# Side-chain swaps in a minibinder for a PilZ domain-containing protein

The target is a PilZ domain-containing protein from *Novosphingobium*.

Target sequence: MHPRHEVLLEARCRKSKWHVFAVELADISEGGCCFAGAAEDFVPAQRVALRMAHLKAIEAEVRWISGGRVGVVFLTPLSREAIDDLARHYGIPSERQWR

Starting binder sequence: VEDLLDEMERVIAESPPAAQNILEDYMWEALYRAEQYPSESQRRYVLLRALEYMRRFAELARRAAQ

This is the structural model for those sequences.
């Protein structure tokens, strides 16, 4: 189990060859993320790609859709280092981040 | 419009590895930006300008890699 980090981070989602649109990440882990704010419809098992924070495109598959949010799993997990960097730069502060 | 996307992907593929991620980011942003315009000619112009920038960046990257 990899911890999920709540983040404030806009990403780009590519649903087809020509369609790149904005989504707002709600959280992210090595294995997947949850996002909202898309004007596009999704279906479970749909393949998409995401780009955020100038990382290489991340291939993902839609796992669930609920309440205007979309949950995806990454085909290849992100590295711990990448997640740590994202959490450091874009994470929503918690009581433990007072140090 | 397909011709411009194919050309952008070719520019990325032919560029040094160190430049490929940045160029792909430019292509994705150009696609995103083009979708904000209502007409096909406006969208094509946005993509064409992005391609010209990508070509210049790729050339500079090749010279730096020598």
């Amino acid at each position: 189990m990899h911890p999920r980090h709540e983040v404030l981070l806009e990403a780009r989602c590519r649903k087809s060859k020509w369609h790149v649109f904005a989504v707002e990440l709600a959280d992210i882990s090595e294995g997947g993320c949850c996002f909202a704010g898309a004007a596009e419809d999704f279906v479970p098992a749909q393949r998409v790609a995401l780009r955020m924070a100038h990382l290489k495109a991340i291939e993902a598959e839609v796992r669930w859709i609920s309440g205007g949010r979309v949950g995806v799993v990454f085909l290849t997990p992100l590295s711990r280092e990448a997640i740590d960097d994202l959490a450091r730069h874009y994470g929503i502060p918690s009581e433990r981040q007072w140090r | 419009v397909e011709d411009l996307l194919d050309e952008m992907e070719r520019v990325i593929a032919e560029s040094p590895p160190a430049a490929q991620n940045i160029l792909e980011d430019y292509m994705w942003e150009a696609l995103y930006r083009a979708e904000q315009y209502p007409s096909e000619s406006q969208r094509r112009y946005v993509l064409l300008r992005a391609l010209e920038y990508m070509r210049r960046f790729a050339e500079l990257a090749r010279r730096a890699a020598q």

Every structure and binding effect described here is predicted by computation, not measured.

## Along the target's R14–V20 stretch

The starting binder is the first parent, the design a variant is built from and compared with. Its L31, in helix 2, rests against target W18 and V20. Is the L31N variant expected to keep, gain or lose binding?

Result: Likely to lose binding, so the parent stays. The variant cannot be placed reliably on the target. A polar amide is probably a poor substitute for leucine against two hydrophobic side chains.

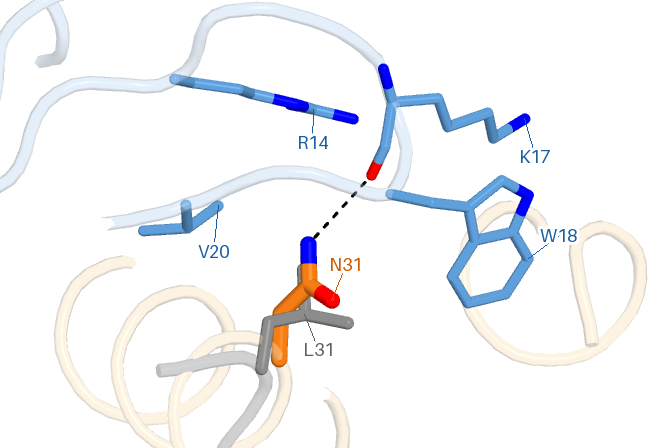
L31N near target R14, K17, W18 and V20, with the old side chain gray, the new one orange and target residues blue. Here and below, any dashes link polar atoms that lie close in one sampled model; the description keeps to bonds found in a majority of the models.

Binder E35, a turn further along helix 2, only grazes target W18, H19 and V20. Is E35N bad news for binding?

Result: No, it is predicted to be good news, and this variant becomes the parent. N35 hydrogen-bonds to the backbone of target W18, and binder D25 gains packing against target R51. Unlike a carboxylate, the amide can donate a hydrogen bond, which may suit this stretch of backbone.

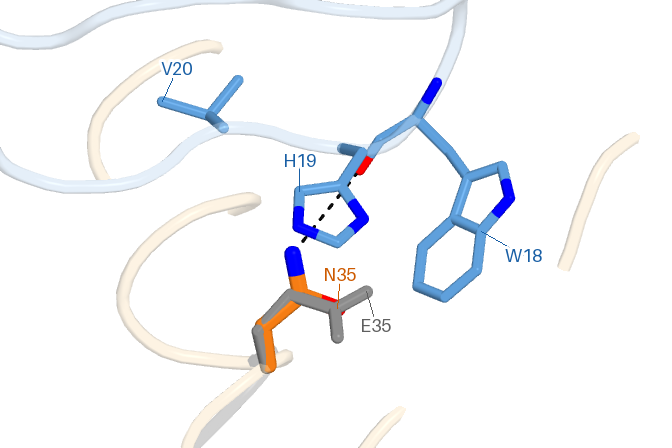
E35N beside target W18, H19 and V20.

In helix 1, binder E9 forms a salt bridge with target R14. True or false: E9Q would boost affinity.

Result: False; predicted affinity falls sharply, and the swap is dropped. No dependable bound arrangement emerges. Glutamine keeps the size of glutamate but lacks its charge, so the attraction to arginine is probably what matters.

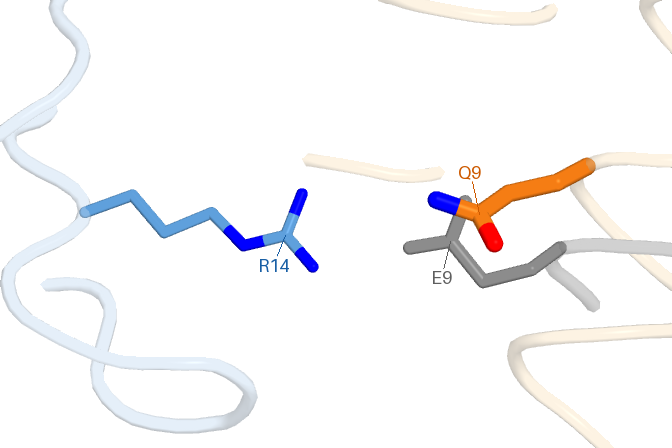
E9Q and target R14.

## Helix 2 and its polar partners

Binder D25 lies against target R51 and forms a salt bridge with it. What's the binding verdict on D25E?

Result: Favorable, with stronger predicted binding, and the swap joins E35N in the parent. E25 trades the salt bridge for a hydrogen bond and packing with H54, in a target loop. The extra methylene plausibly lets the acid meet the histidine more comfortably.

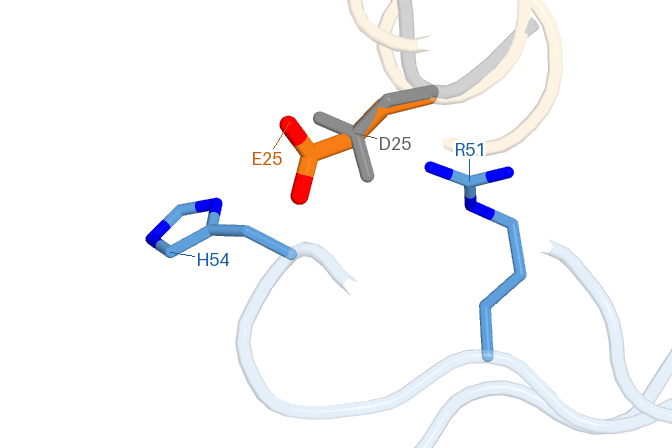
D25E with target R51 and H54.

Binder E29 makes a salt bridge to R12, on a target strand. Would E29Q give a stronger or weaker binder?

Result: Much weaker, by prediction, so E29 stays. The modelled complex is too uncertain to show contacts. As at binder position 9, a neutral amide seems unable to replace an acid that faces arginine.

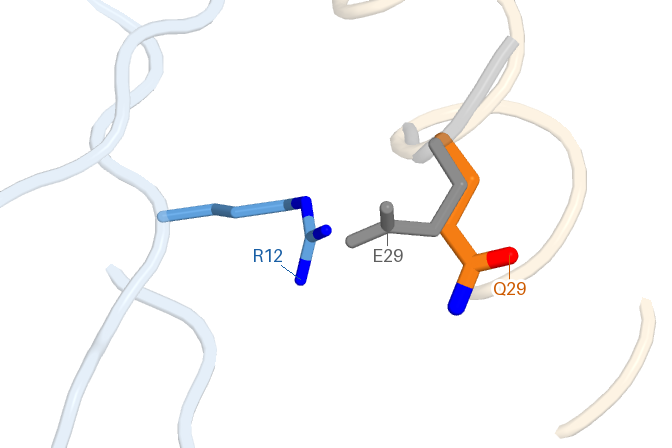
E29Q opposite target R12.

In the parent, E25 touches and hydrogen-bonds to target H54, while N35 now bonds to the backbone of both target W18 and V20. Is binding preserved, improved or reduced when E25A and N35K are made together?

Result: Greatly reduced in the prediction, and neither swap is kept. A25 only brushes target R51, and K35 hardly reaches target H19. Losing hydrogen bonds at both sites is the likely cause, though the cost cannot be divided between the swaps.

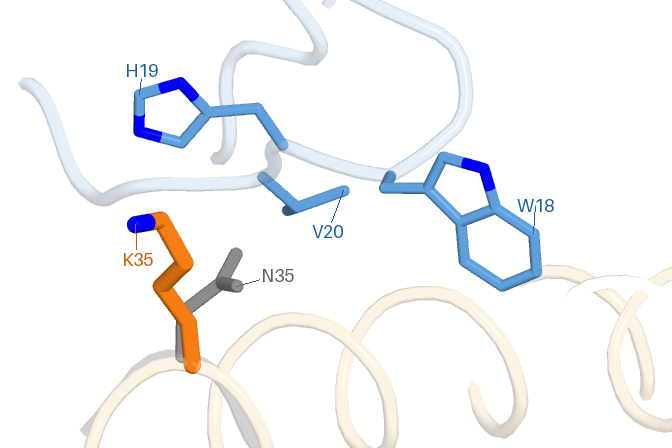
N35K near target W18, H19 and V20.

The E25L variant replaces only the binder glutamate that bonds to target H54. Is it expected to keep, gain or lose binding?

Result: Likely to lose binding, and the parent stands. L25 settles against target R51 instead of H54. Binder N21 loses a backbone hydrogen bond with target R51, although binder E2 gains contact with target W18. Nonpolar packing apparently does not repay the missing hydrogen bonds.

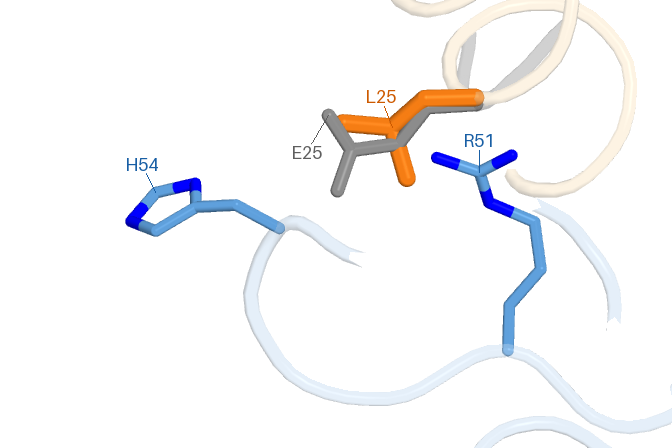
E25L alongside target R51 and H54.

E29D shortens the binder acid that pairs with target R12 while keeping its charge. Is this bad news for binding?

Result: Yes, the prediction is bad news, and E29 remains. D29 makes only marginal contact with target R12. Target W18 loses its contact with binder L31 and gains one with binder E2. The salt bridge appears to need reach as well as charge.

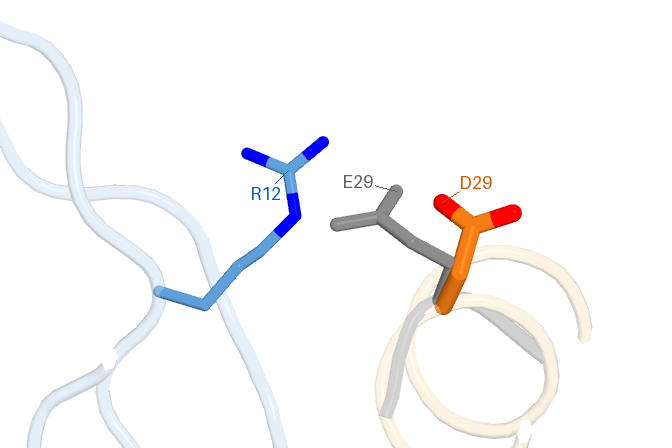
E29D and target R12.

Binder E24 and E29 form salt bridges with target R51 and R12, respectively. True or false: combining E24T with E29D would boost affinity.

Result: False; computed affinity drops steeply, and the pair is discarded. The binder finds no well-defined position on the target. Because E29D alone costs less in the same parent, E24T probably adds harm by removing a second salt bridge.

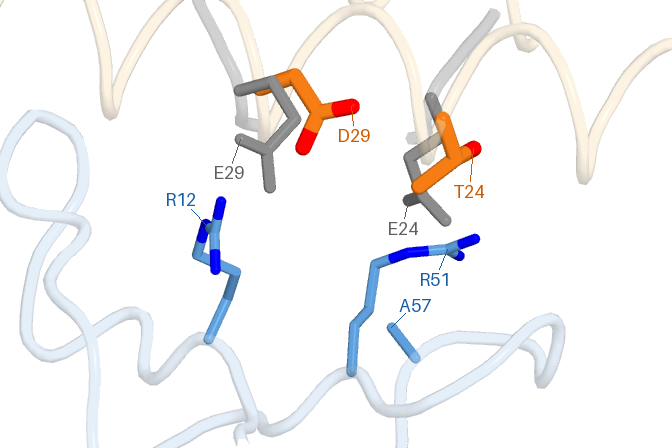
E24T and E29D with target R12, R51 and A57.

## Helices 2 and 3 and the target's loops

Binder E40, in helix 3, has no lasting contact with the target. What's the binding verdict on the charge reversal E40K?

Result: Indifferent, with no real change predicted, so the parent keeps E40. K40 does not engage the target either, which likely explains the tolerance. Binder E2 and W28 pick up contacts with target W18 and V20, respectively, without evident benefit.

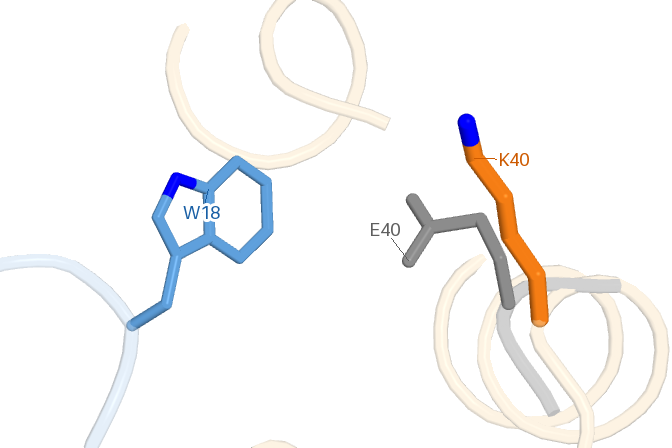
E40K, shown with target W18.

Back in helix 2, binder E25 leans on target H54 and hydrogen-bonds to it. Would E25V make a stronger or weaker binder?

Result: Far weaker, as modelled, and the swap is set aside. V25 scarcely meets target R51, and binder N21 loses both its backbone hydrogen bond with target R51 and its contact with target K56. Valine is shorter than leucine and less suited to a helix, which may explain its heavier penalty.

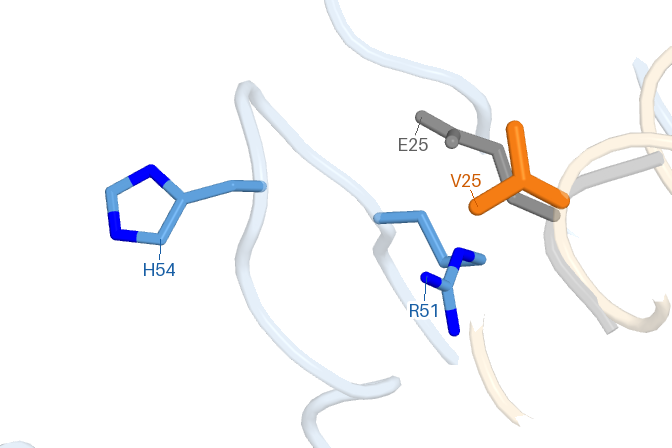
E25V near target R51 and H54.

Binder N35 hydrogen-bonds to the target backbone at W18 and V20. Is binding preserved, improved or reduced following N35I?

Result: Predicted binding is greatly reduced, so N35 stays. I35 merely skims those two residues, and a new contact between binder E2 and target K17 does not compensate. The isoleucine side chain cannot form hydrogen bonds, which this site seems to need despite its hydrophobic neighbors.

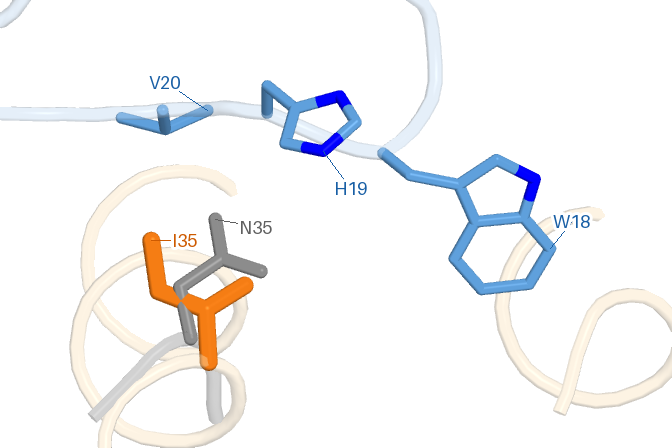
N35I beside target W18, H19 and V20.

Binder Y32, in helix 2, covers target R12, V20, F21 and A22, while binder R43, in helix 3, lightly touches target W18. Is a variant with both Y32F and R43F expected to keep, gain or lose binding?

Result: Likely to gain binding, and both swaps enter the parent. F32 keeps the same partners, and F43 still only grazes target W18. Binder E2 gains contact with that tryptophan, while binder N35 loses its bond to the backbone of target V20. These contacts do not clearly explain the gain, and neither swap can be credited alone.

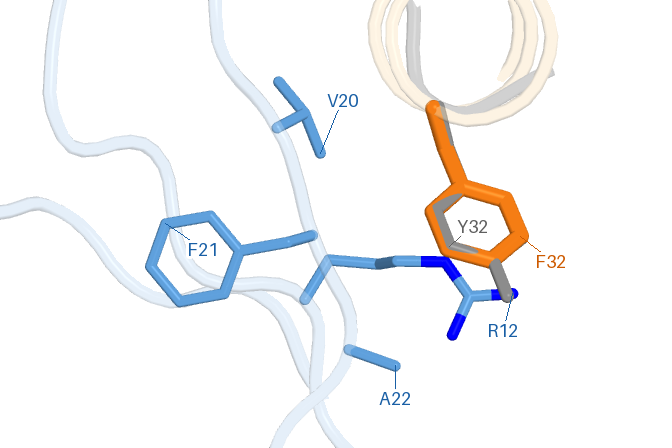
Y32F with target R12, V20, F21 and A22.

In this parent, E25 sits against target R51 and H54 and hydrogen-bonds to the histidine. Is E25R bad news for binding?

Result: Yes, very bad news according to the prediction, and E25 is retained. The variant's placement on the target is uncertain. A long, positive side chain is probably repelled by target R51, and it cannot accept a hydrogen bond as glutamate does.

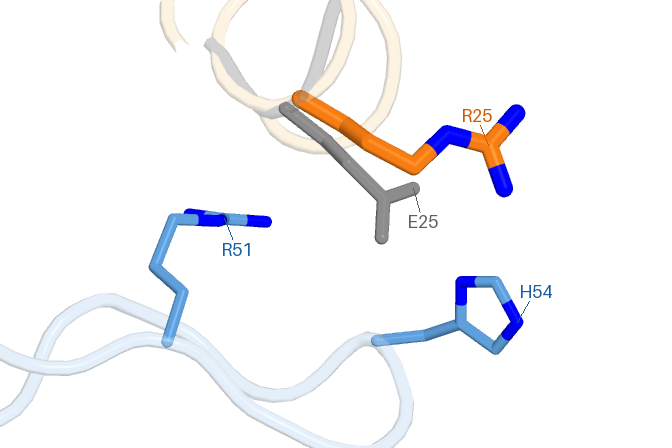
E25R, laid onto the parent's pose, with target R51 and H54.

Binder F43 has only a glancing contact with target W18. True or false: F43L would boost affinity.

Result: False; predicted affinity goes down, and F43 stays. L43 makes no consistent contact with the target. This suggests that even a light touch between aromatic rings helps, though it does not settle which swap drove the earlier paired gain.

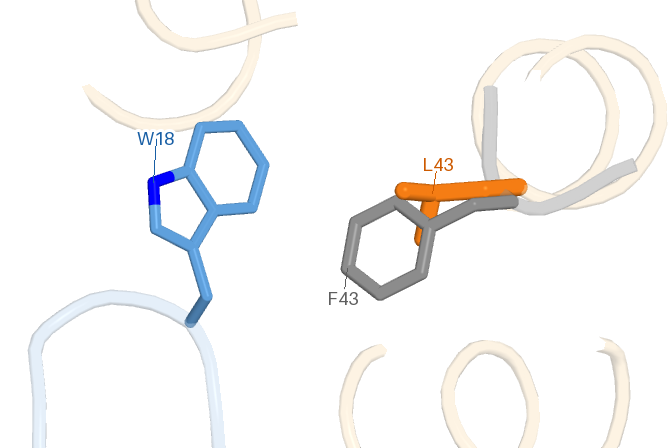
F43L and target W18.

## The target's strands and K17–W18 loop

Binder W28, in the middle of helix 2, spreads across target R12, R14, V20, A49, L50, R51 and A57. What's the binding verdict on W28T?

Result: Unfavorable, with weaker binding expected, so the parent is unchanged. T28 reaches only target R12, V20 and R51, and binder E25 loses its packing against target R51. Threonine is probably too small to cover this broad patch.

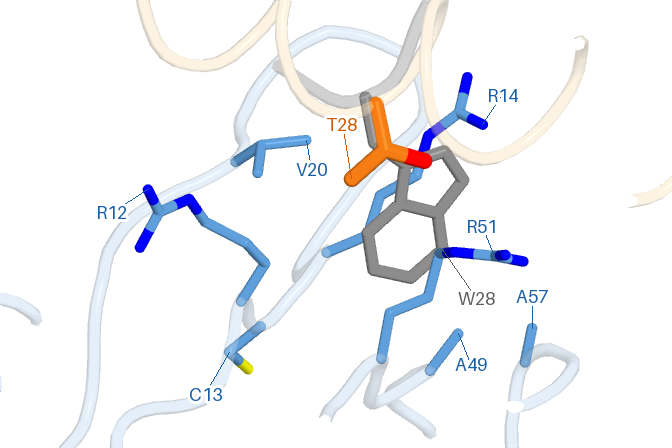
W28T among target R12, R14, V20, A49, R51 and A57.

Binder L5, in helix 1, nestles against the target loop residues K17 and W18. Would L5V yield a stronger or weaker binder?

Result: Stronger, by prediction, and this variant becomes the parent. V5 touches the same residues, while binder E2 loses a salt bridge with target K17. The contacts offer no clear reason for the improvement.

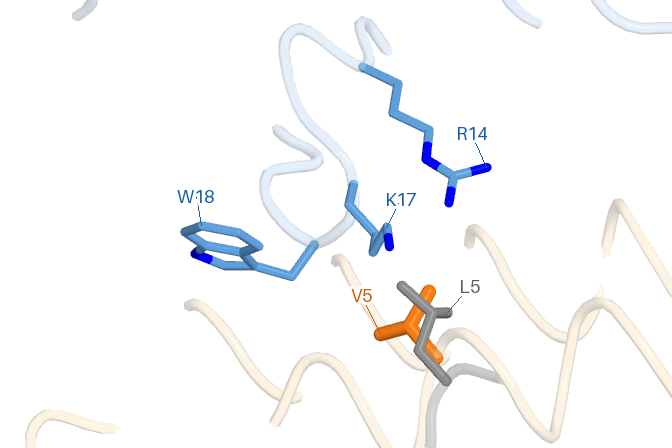
L5V near target R14, K17 and W18.

Binder W28 now contacts target R12, R14, A49, L50, R51 and A57. Is binding preserved, improved or reduced following W28Y?

Result: Predicted binding is roughly preserved, and the parent keeps W28. Y28 holds on to target R14, R51 and A57. Binder E24 gains packing with target R51 and A57, plus a hydrogen bond to the latter's backbone, which may offset the smaller ring's narrower coverage.

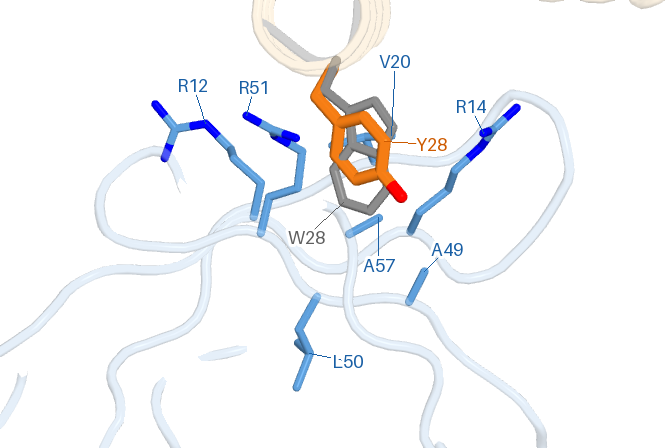
W28Y among target R12, R14, V20, A49, L50, R51 and A57.

## The whole interface

The best design overall carries L5V, D25E, Y32F, E35N and R43F. It is predicted to bind far better than the starting binder, and its interface is modelled with confidence.

Final binder sequence: VEDLVDEMERVIAESPPAAQNILEEYMWEALFRANQYPSESQFRYVLLRALEYMRRFAELARRAAQ

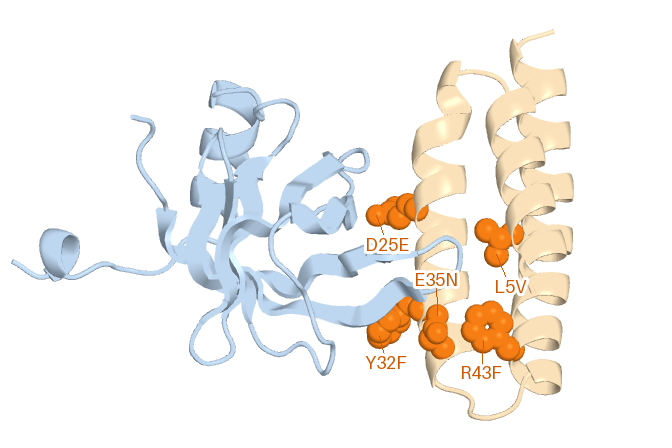
The final complex, with the target pale blue, the binder pale orange and the side chains that differ from the start as orange spheres.

The predictions favor a binder that meets this target's arginines with glutamates: E9 for target R14, E29 for target R12 and, on the less direct evidence of a paired swap, E24 for target R51. Glutamate is also the best residue tried at binder position 25, where it hydrogen-bonds to target H54. Position 35 favors asparagine, which bonds to the target backbone at W18. Binder D6 pairs with target K17 and binder N21 bonds to target R51 and H54, but neither is tested by a swap.

Among the binder's nonpolar positions, the predictions favor a large aromatic ring at 28, either tryptophan or tyrosine, along with leucine at 31 and valine over leucine at 5. Phenylalanines at 32 and 43 are favored as a pair, and in the final model F43 rests against target W18. Position 40 accepts either charge.

The swaps to avoid, by these predictions, are those that neutralize binder E9 or E29, shorten E29, put an aliphatic or positive side chain at 25, give up the hydrogen bonding at 35, or place a small polar residue at 28 or 31.